Student: The target is a helix-turn-helix transcriptional regulator from Clostridia.

Target sequence: MYFYRIKELRKIRSLTQDEIATYLNISQNTYSNYENDVRKIPLPILIKLSRFYHVNLEYLLGLTDYSEPLPPE

Starting minibinder: DGLMVVIDIAIDYAKDKGEEYRGIYRLFKKLKKASREGESFEELLRIIEEAKREVEELGHNIENAMLLLRMLERQLRRMQ

Structure prediction before any mutation:
């Protein structure tokens, strides 16, 4: 089971599931399944979400409390 | 633990890439087993480095796989 911050980030930004799904170019149902742990999120979708919310992937996955994008390698 | 979270994402990614990633998929599965069995930091790092070499040998569309491998190494080093 993954601990994704995507629901928290969406709610903080007062965004609907439909608005995020539109950005990701997927259906609202597909996004809802991702957000509610019905289906695992593919890495490409996680990357798009990290870019949208301007946070690093480890923060998005709940692995750190440091949210700022990591420096380029 | 954070290493296992990233390992599972890496396994799924390699599986979805298909036959081209079969060797990399096997290395991620090996990494998962070694992690669950409590193998040393050096052994886990060796598996990660072998996976990096196999990804680099693909020569195309490797950015996501390399991102995962950098995340794996970061998580492993945080366990020290």
């Amino acid at each position: 089971m993954y601990f994704y911050r995507i629901k928290e980030l969406r709610k903080i930004r007062s965004l609907t599931q439909d608005e995020i799904a539109t950005y990701l170019n997927i259906s609202q149902n597909t996004y809802s399944n991702y957000e509610n742990d019905v289906r695992k999120i593919p890495l490409p979708i996680l990357i798009k979400l990290s870019r949208f919310y301007h946070v690093n992937l480890e923060y998005l996955l709940g692995l750190t409390d440091y949210s700022e994008p990591l420096p380029p390698e | 633990d954070g290493l296992m979270v990233v390992i599972d994402i890496a396994i799924d990614y390699a599986k979805d890439k298909g036959e081209e990633y079969r060797g990399i998929y096997r290395l991620f599965k090996k990494l998962k087993k070694a992690s669950r069995e409590g193998e040393s930091f050096e052994e886990l790092l060796r598996i990660i480095e072998e996976a990096k070499r196999e990804v680099e040998e693909l020569g195309h569309n490797i950015e996501n796989a390399m991102l995962l491998l950098r995340m794996l190494e970061r998580q492993l080093r945080r366990m020290q």

All structures and binding effects here are computed from modelled interfaces, not measured.

What does p.Asn64Asp do? The binder's Asn64, on helix 4, rests against the target's Leu43 and Ile47.

Tutor: Computed binding stays about level, so the starting design remains the running best. Aspartate keeps the contact with target Ile47 but loses Leu43, which suggests the amide is not essential.

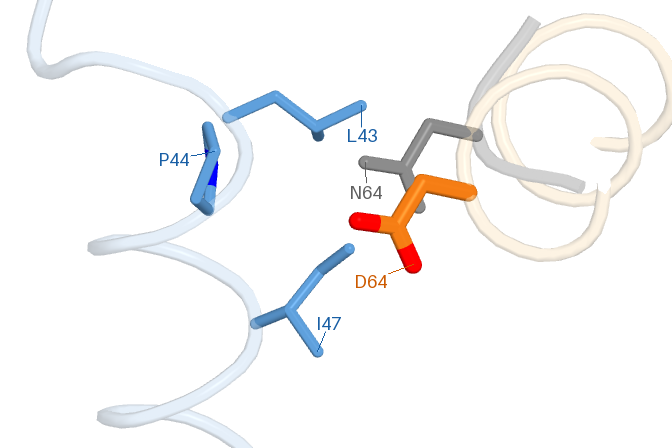
The p.Asn64Asp site, with the old side chain in gray, the new one in orange, and target Leu43, Pro44 and Ile47 in blue. Each close-up shows one of several predicted models, with close polar atoms joined by dashes; the text goes by what most predictions agree on, which may be fewer bonds.

Student: On binder helix 1, Val5 touches target Leu63. What about p.Val5Thr?

Tutor: It is expected to help, and this variant becomes the running best. Threonine retains target Leu63 and also reaches Met1 and Phe3, while binder Leu67 loses target Leu57. A similarly shaped but more polar side chain may suit these target loops.

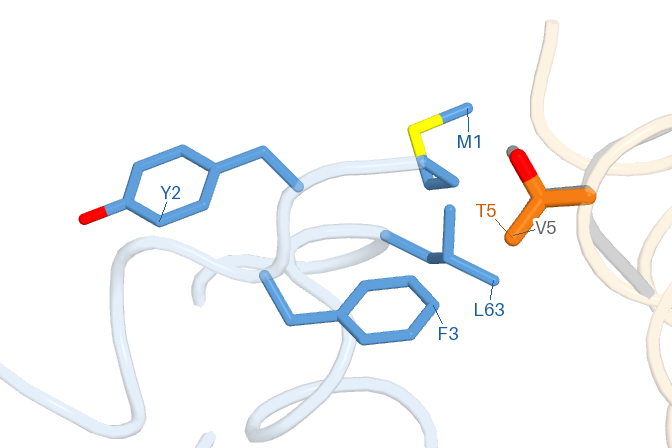
The p.Val5Thr mutation beside target Met1, Tyr2, Phe3 and Leu63.

Student: With Thr5 carried forward, how does p.Leu68Phe fare? Leu68, on binder helix 4, lies against target Leu43.

Tutor: It is predicted to destabilize the complex greatly. No reliable bound arrangement emerges, so there are no new contacts to interpret. The ring may be too bulky for the space leucine fills.

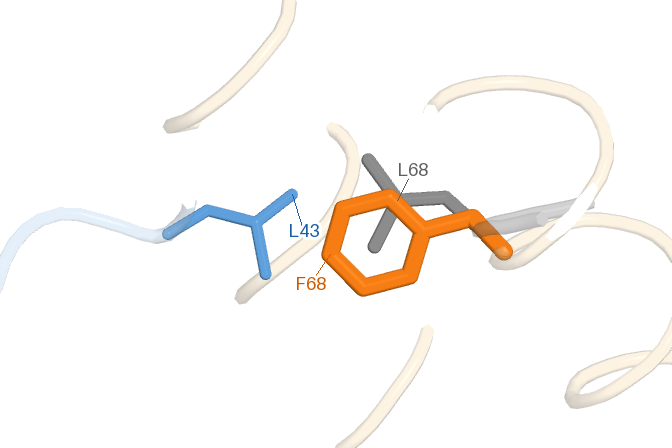
The p.Leu68Phe mutation near target Leu43.

Student: And p.Leu68Tyr, at that same contact with target Leu43?

Tutor: Computed binding goes down sharply. Tyrosine still meets target Leu43, but the interface shifts: binder Thr5, Ile9 and Asn64 lose target Leu63, Leu61 and Leu43, respectively. New contacts, including a salt bridge from binder Glu63 to target Arg51, do not compensate. Both aromatic replacements seem to fit poorly.

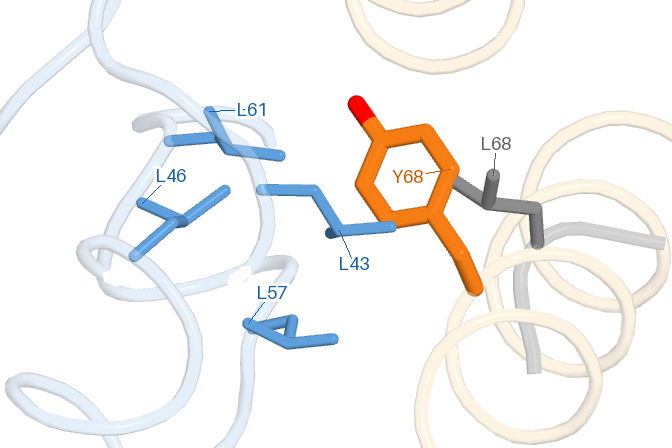
The p.Leu68Tyr mutation among target Leu43, Leu46, Leu57 and Leu61.

Student: In the running best, binder Asn64 touches target Leu43. What does p.Asn64Asp do alongside Thr5?

Tutor: It is predicted to be harmless, without a gain, and is not kept. Aspartate sits against target Ile47 instead, so the position again appears to tolerate a charge.

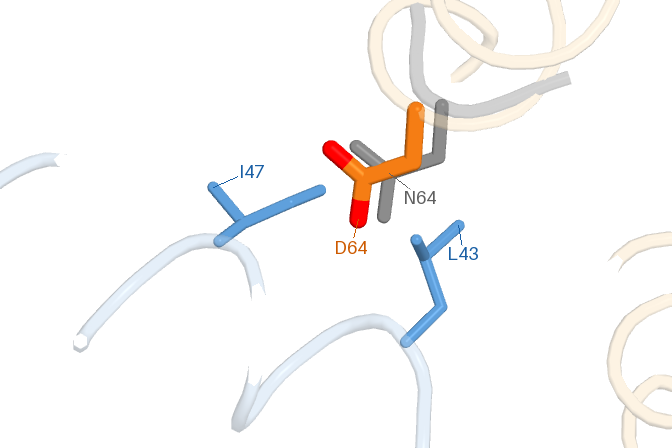
The p.Asn64Asp mutation with target Leu43 and Ile47.

Student: Arg78, on binder helix 4, only grazes target Glu58, Leu63 and Thr64. What happens with p.Arg78Tyr?

Tutor: Computed binding hardly moves, and arginine stays. Tyrosine finds no lasting contact with the target, so those glancing touches probably contribute little.

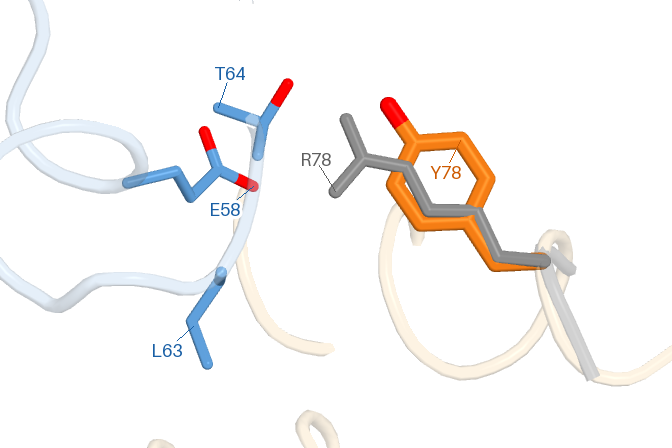
The p.Arg78Tyr mutation near target Glu58, Leu63 and Thr64.

Student: How about p.Gly2Glu? Gly2, on binder helix 1, just brushes target Leu63.

Tutor: That is expected to hurt badly. Glutamate lies against target Leu63, and binder Thr5 loses target Phe3. There may be little room for a side chain here, and a charge beside leucine could add to the cost.

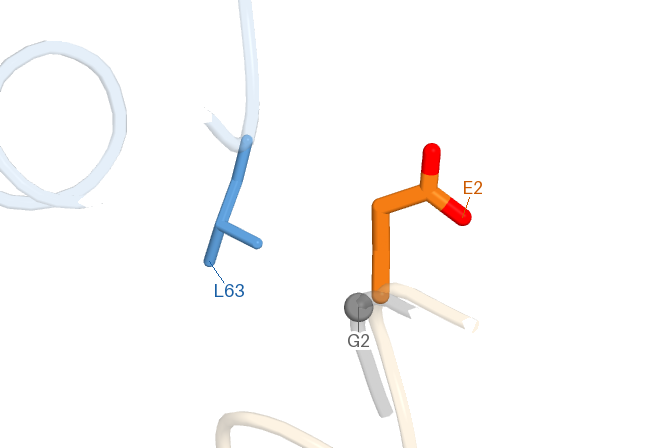
The p.Gly2Glu mutation beside target Leu63.

Student: Lys15, also on binder helix 1, has no consistent partner on the target. What does p.Lys15Glu do?

Tutor: The charge reversal is predicted to be harmless, though it is not carried forward. Glutamate does not engage the target either, which likely explains the indifference.

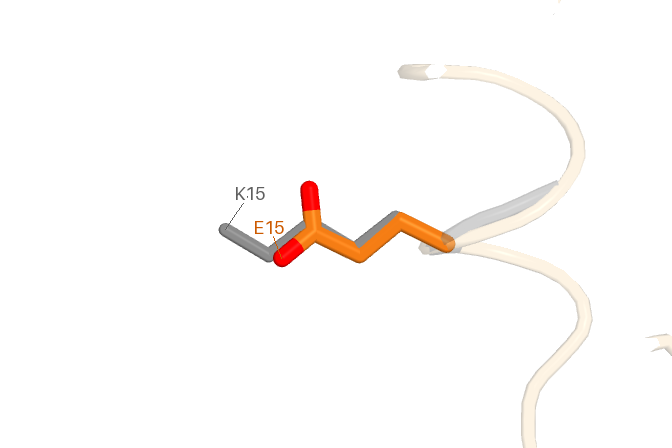
The p.Lys15Glu mutation, with no target residue close enough to draw.

Student: On binder helix 4, Leu67 touches target Ile47. What about p.Leu67Phe?

Tutor: Computed binding goes down. The ring reaches target Leu57 as well as Ile47, and binder Arg74 gains target Leu70. However, binder Thr5 loses target Phe3, binder Asn64 loses target Leu43, and the hydrogen bond from binder Gln75 to target Glu58 disappears. Accommodating the ring may disturb the wider fit.

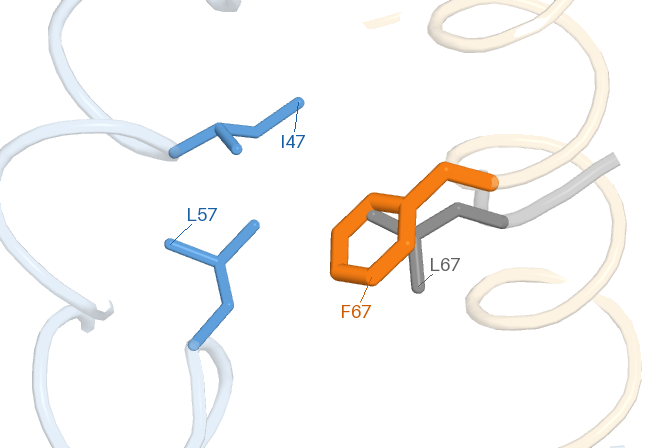
The p.Leu67Phe mutation with target Ile47 and Leu57.

Student: Ile9, on binder helix 1, nestles against target Leu43 and Leu61. How does p.Ile9Val compare?

Tutor: It is predicted to be harmful. Valine only skims target Phe3 and Leu43, and binder Thr5 loses its contact with that phenylalanine. Being a carbon smaller, valine probably cannot fill this hydrophobic patch.

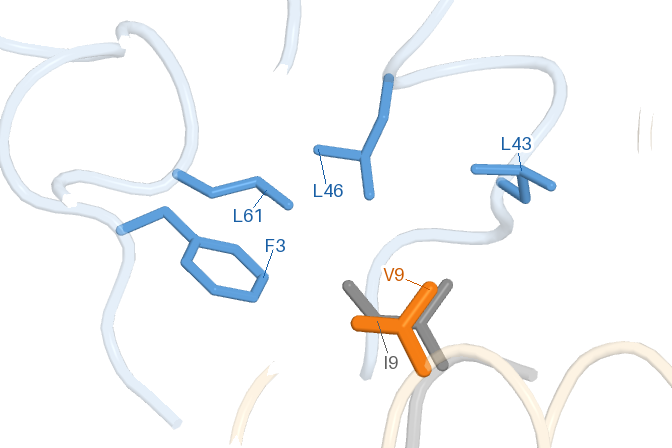
The p.Ile9Val mutation among target Phe3, Leu43, Leu46 and Leu61.

Student: Back at binder Gly2, with its faint touch on target Leu63, what does p.Gly2Ile do?

Tutor: It is predicted to destabilize the complex severely. Isoleucine contacts target Gly62 and Leu63, but binder Thr5 loses target Leu63 and binder Ile9 trades target Leu61 for Phe3, among other shifts. Since charged and hydrophobic replacements both fare badly, size is the likelier problem.

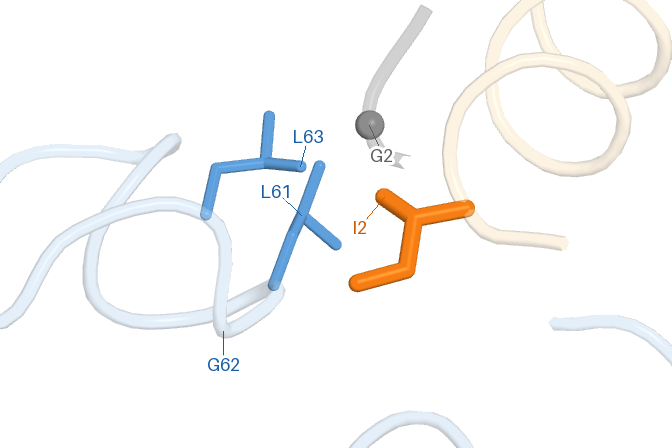
The p.Gly2Ile mutation beside target Leu61, Gly62 and Leu63.

Student: Arg70, on binder helix 4, leans on target Glu73. What follows from p.Arg70Asn?

Tutor: Little change in computed binding, so the running best stands. Asparagine touches target Glu73 and hydrogen-bonds to it, while binder Thr5 loses target Phe3. A hydrogen bond at the target's chain end may gain little over bonding to water.

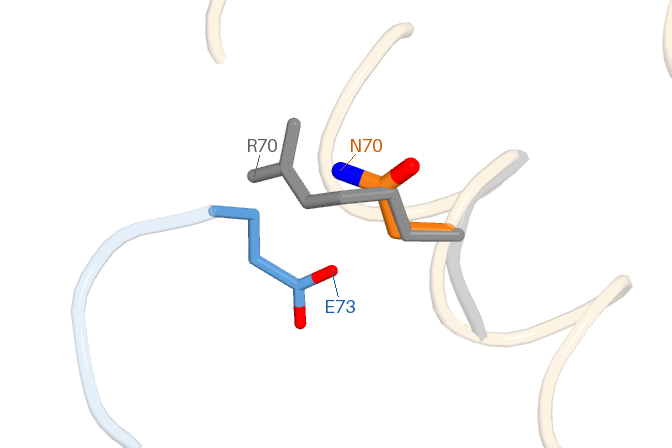
The p.Arg70Asn mutation with target Glu73.

Student: And p.Tyr13Gly? Tyr13, on binder helix 1, presses against target Leu43.

Tutor: This variant is expected to hurt a great deal. The binder can no longer be placed on the target with confidence. Glycine removes the ring and tends to loosen helices, and either effect could be responsible.

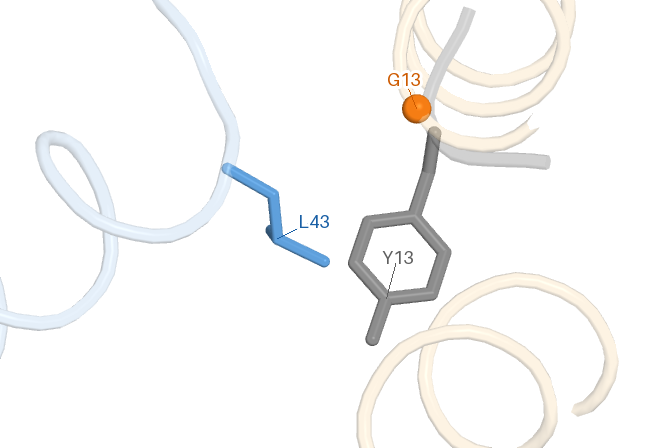
The p.Tyr13Gly mutation near target Leu43.

Student: Arg36, on binder helix 2, makes no persistent target contact. How does p.Arg36Glu fare?

Tutor: It is predicted to be neutral and is not kept. Glutamate also stays clear of the target, although binder Arg74 gains packing against target Glu58. The site probably lies outside the interface.

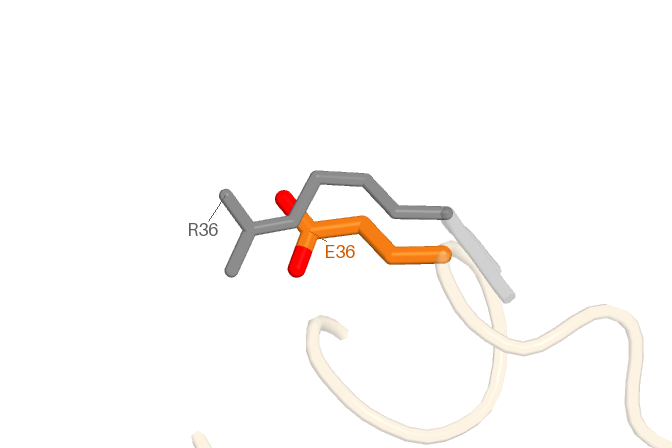
The p.Arg36Glu mutation, with no target residue near enough to show.

Student: Returning to binder Leu67 and its contact with target Ile47, what about p.Leu67Ile?

Tutor: Computed binding goes up, making this the running best. Isoleucine still touches target Ile47, so that contact alone does not explain the gain. Elsewhere, binder Tyr13, Met71 and Arg74 gain target Pro44, Leu61 and Leu70, respectively, while binder Asn64 loses target Leu43 and binder Gln75 loses its hydrogen bond to target Glu58. Moving the branch without adding phenylalanine's bulk may let both helices settle better.

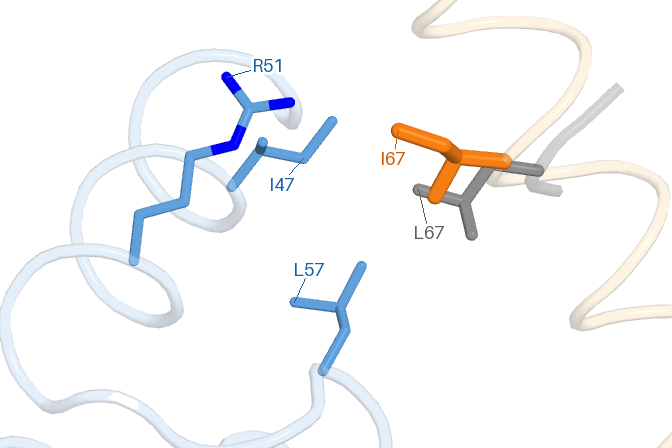
The p.Leu67Ile mutation among target Ile47, Arg51 and Leu57.

Student: With Thr5 and Ile67 in place, binder Arg78 hydrogen-bonds to the backbone of target Leu63. What does p.Arg78Lys do?

Tutor: It is expected neither to help nor to hurt, so arginine remains. Lysine makes the same backbone bond, and apparently either donor serves.

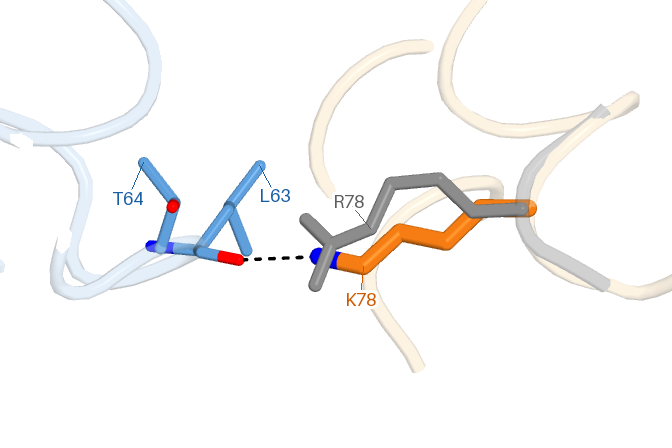
The p.Arg78Lys mutation beside target Leu63 and Thr64.

Student: Binder Arg70 now both touches target Glu73 and forms a salt bridge with it. How does p.Arg70Asn fare here?

Tutor: Computed binding is essentially unchanged, and the mutation is not kept. Asparagine holds target Glu73 through packing and a hydrogen bond, while binder Arg74 takes up a salt bridge to that glutamate, possibly offsetting the loss.

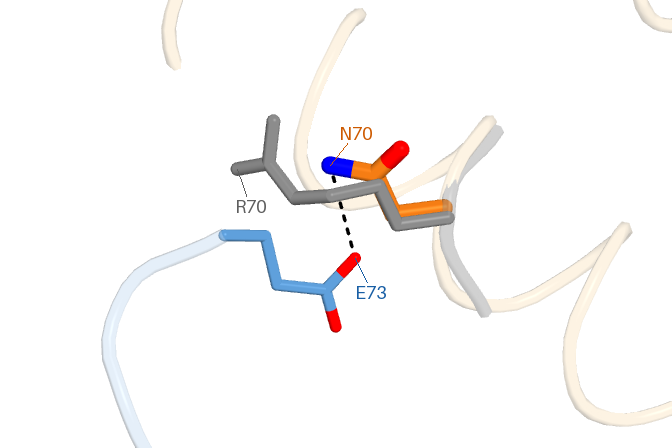
The p.Arg70Asn mutation next to target Glu73.

Student: Which design is best overall?

Tutor: The one carrying p.Val5Thr/p.Leu67Ile. Together these mutations are predicted to stabilize the complex greatly relative to the start, and the interface is modelled with confidence.

Its sequence is: DGLMTVIDIAIDYAKDKGEEYRGIYRLFKKLKKASREGESFEELLRIIEEAKREVEELGHNIENAMILLRMLERQLRRMQ

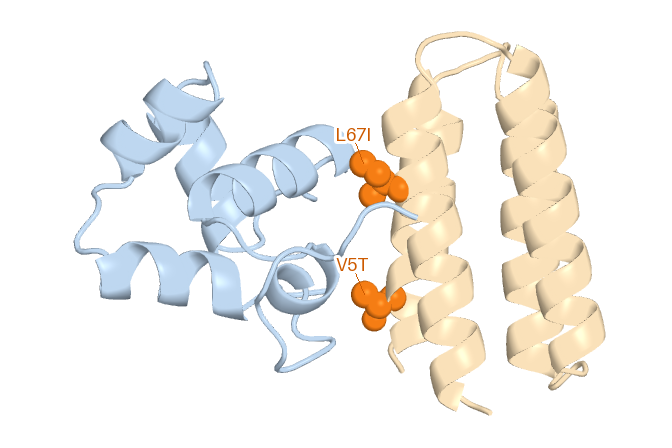
The whole final complex, with the target pale blue, the binder pale orange, and the side chains changed by p.Val5Thr/p.Leu67Ile as orange spheres.

Student: So what does this target want from a binder?

Tutor: The predictions favor closely fitted, mostly hydrophobic packing from binder helices 1 and 4. On helix 1, that means threonine at position 5 against target Met1 and Leu63, isoleucine at 9 against target Leu43 and Leu61, and tyrosine at 13 against target Leu43 and Pro44. On helix 4, they favor isoleucine at 67 against target Ile47 and leucine at 68 against target Leu43.

Binder Met71 covers target Leu57, Glu58 and Leu61, and salt bridges join binder Asp12 to target Lys40 and binder Arg74 to target Glu58, though no variant tests these. Binder positions 15, 36, 64, 70 and 78 tolerate the replacements tried.

For the binder, the predictions favor keeping glycine at 2, avoiding aromatic rings at 67 and 68, and leaving the side chains at 9 and 13 their full size.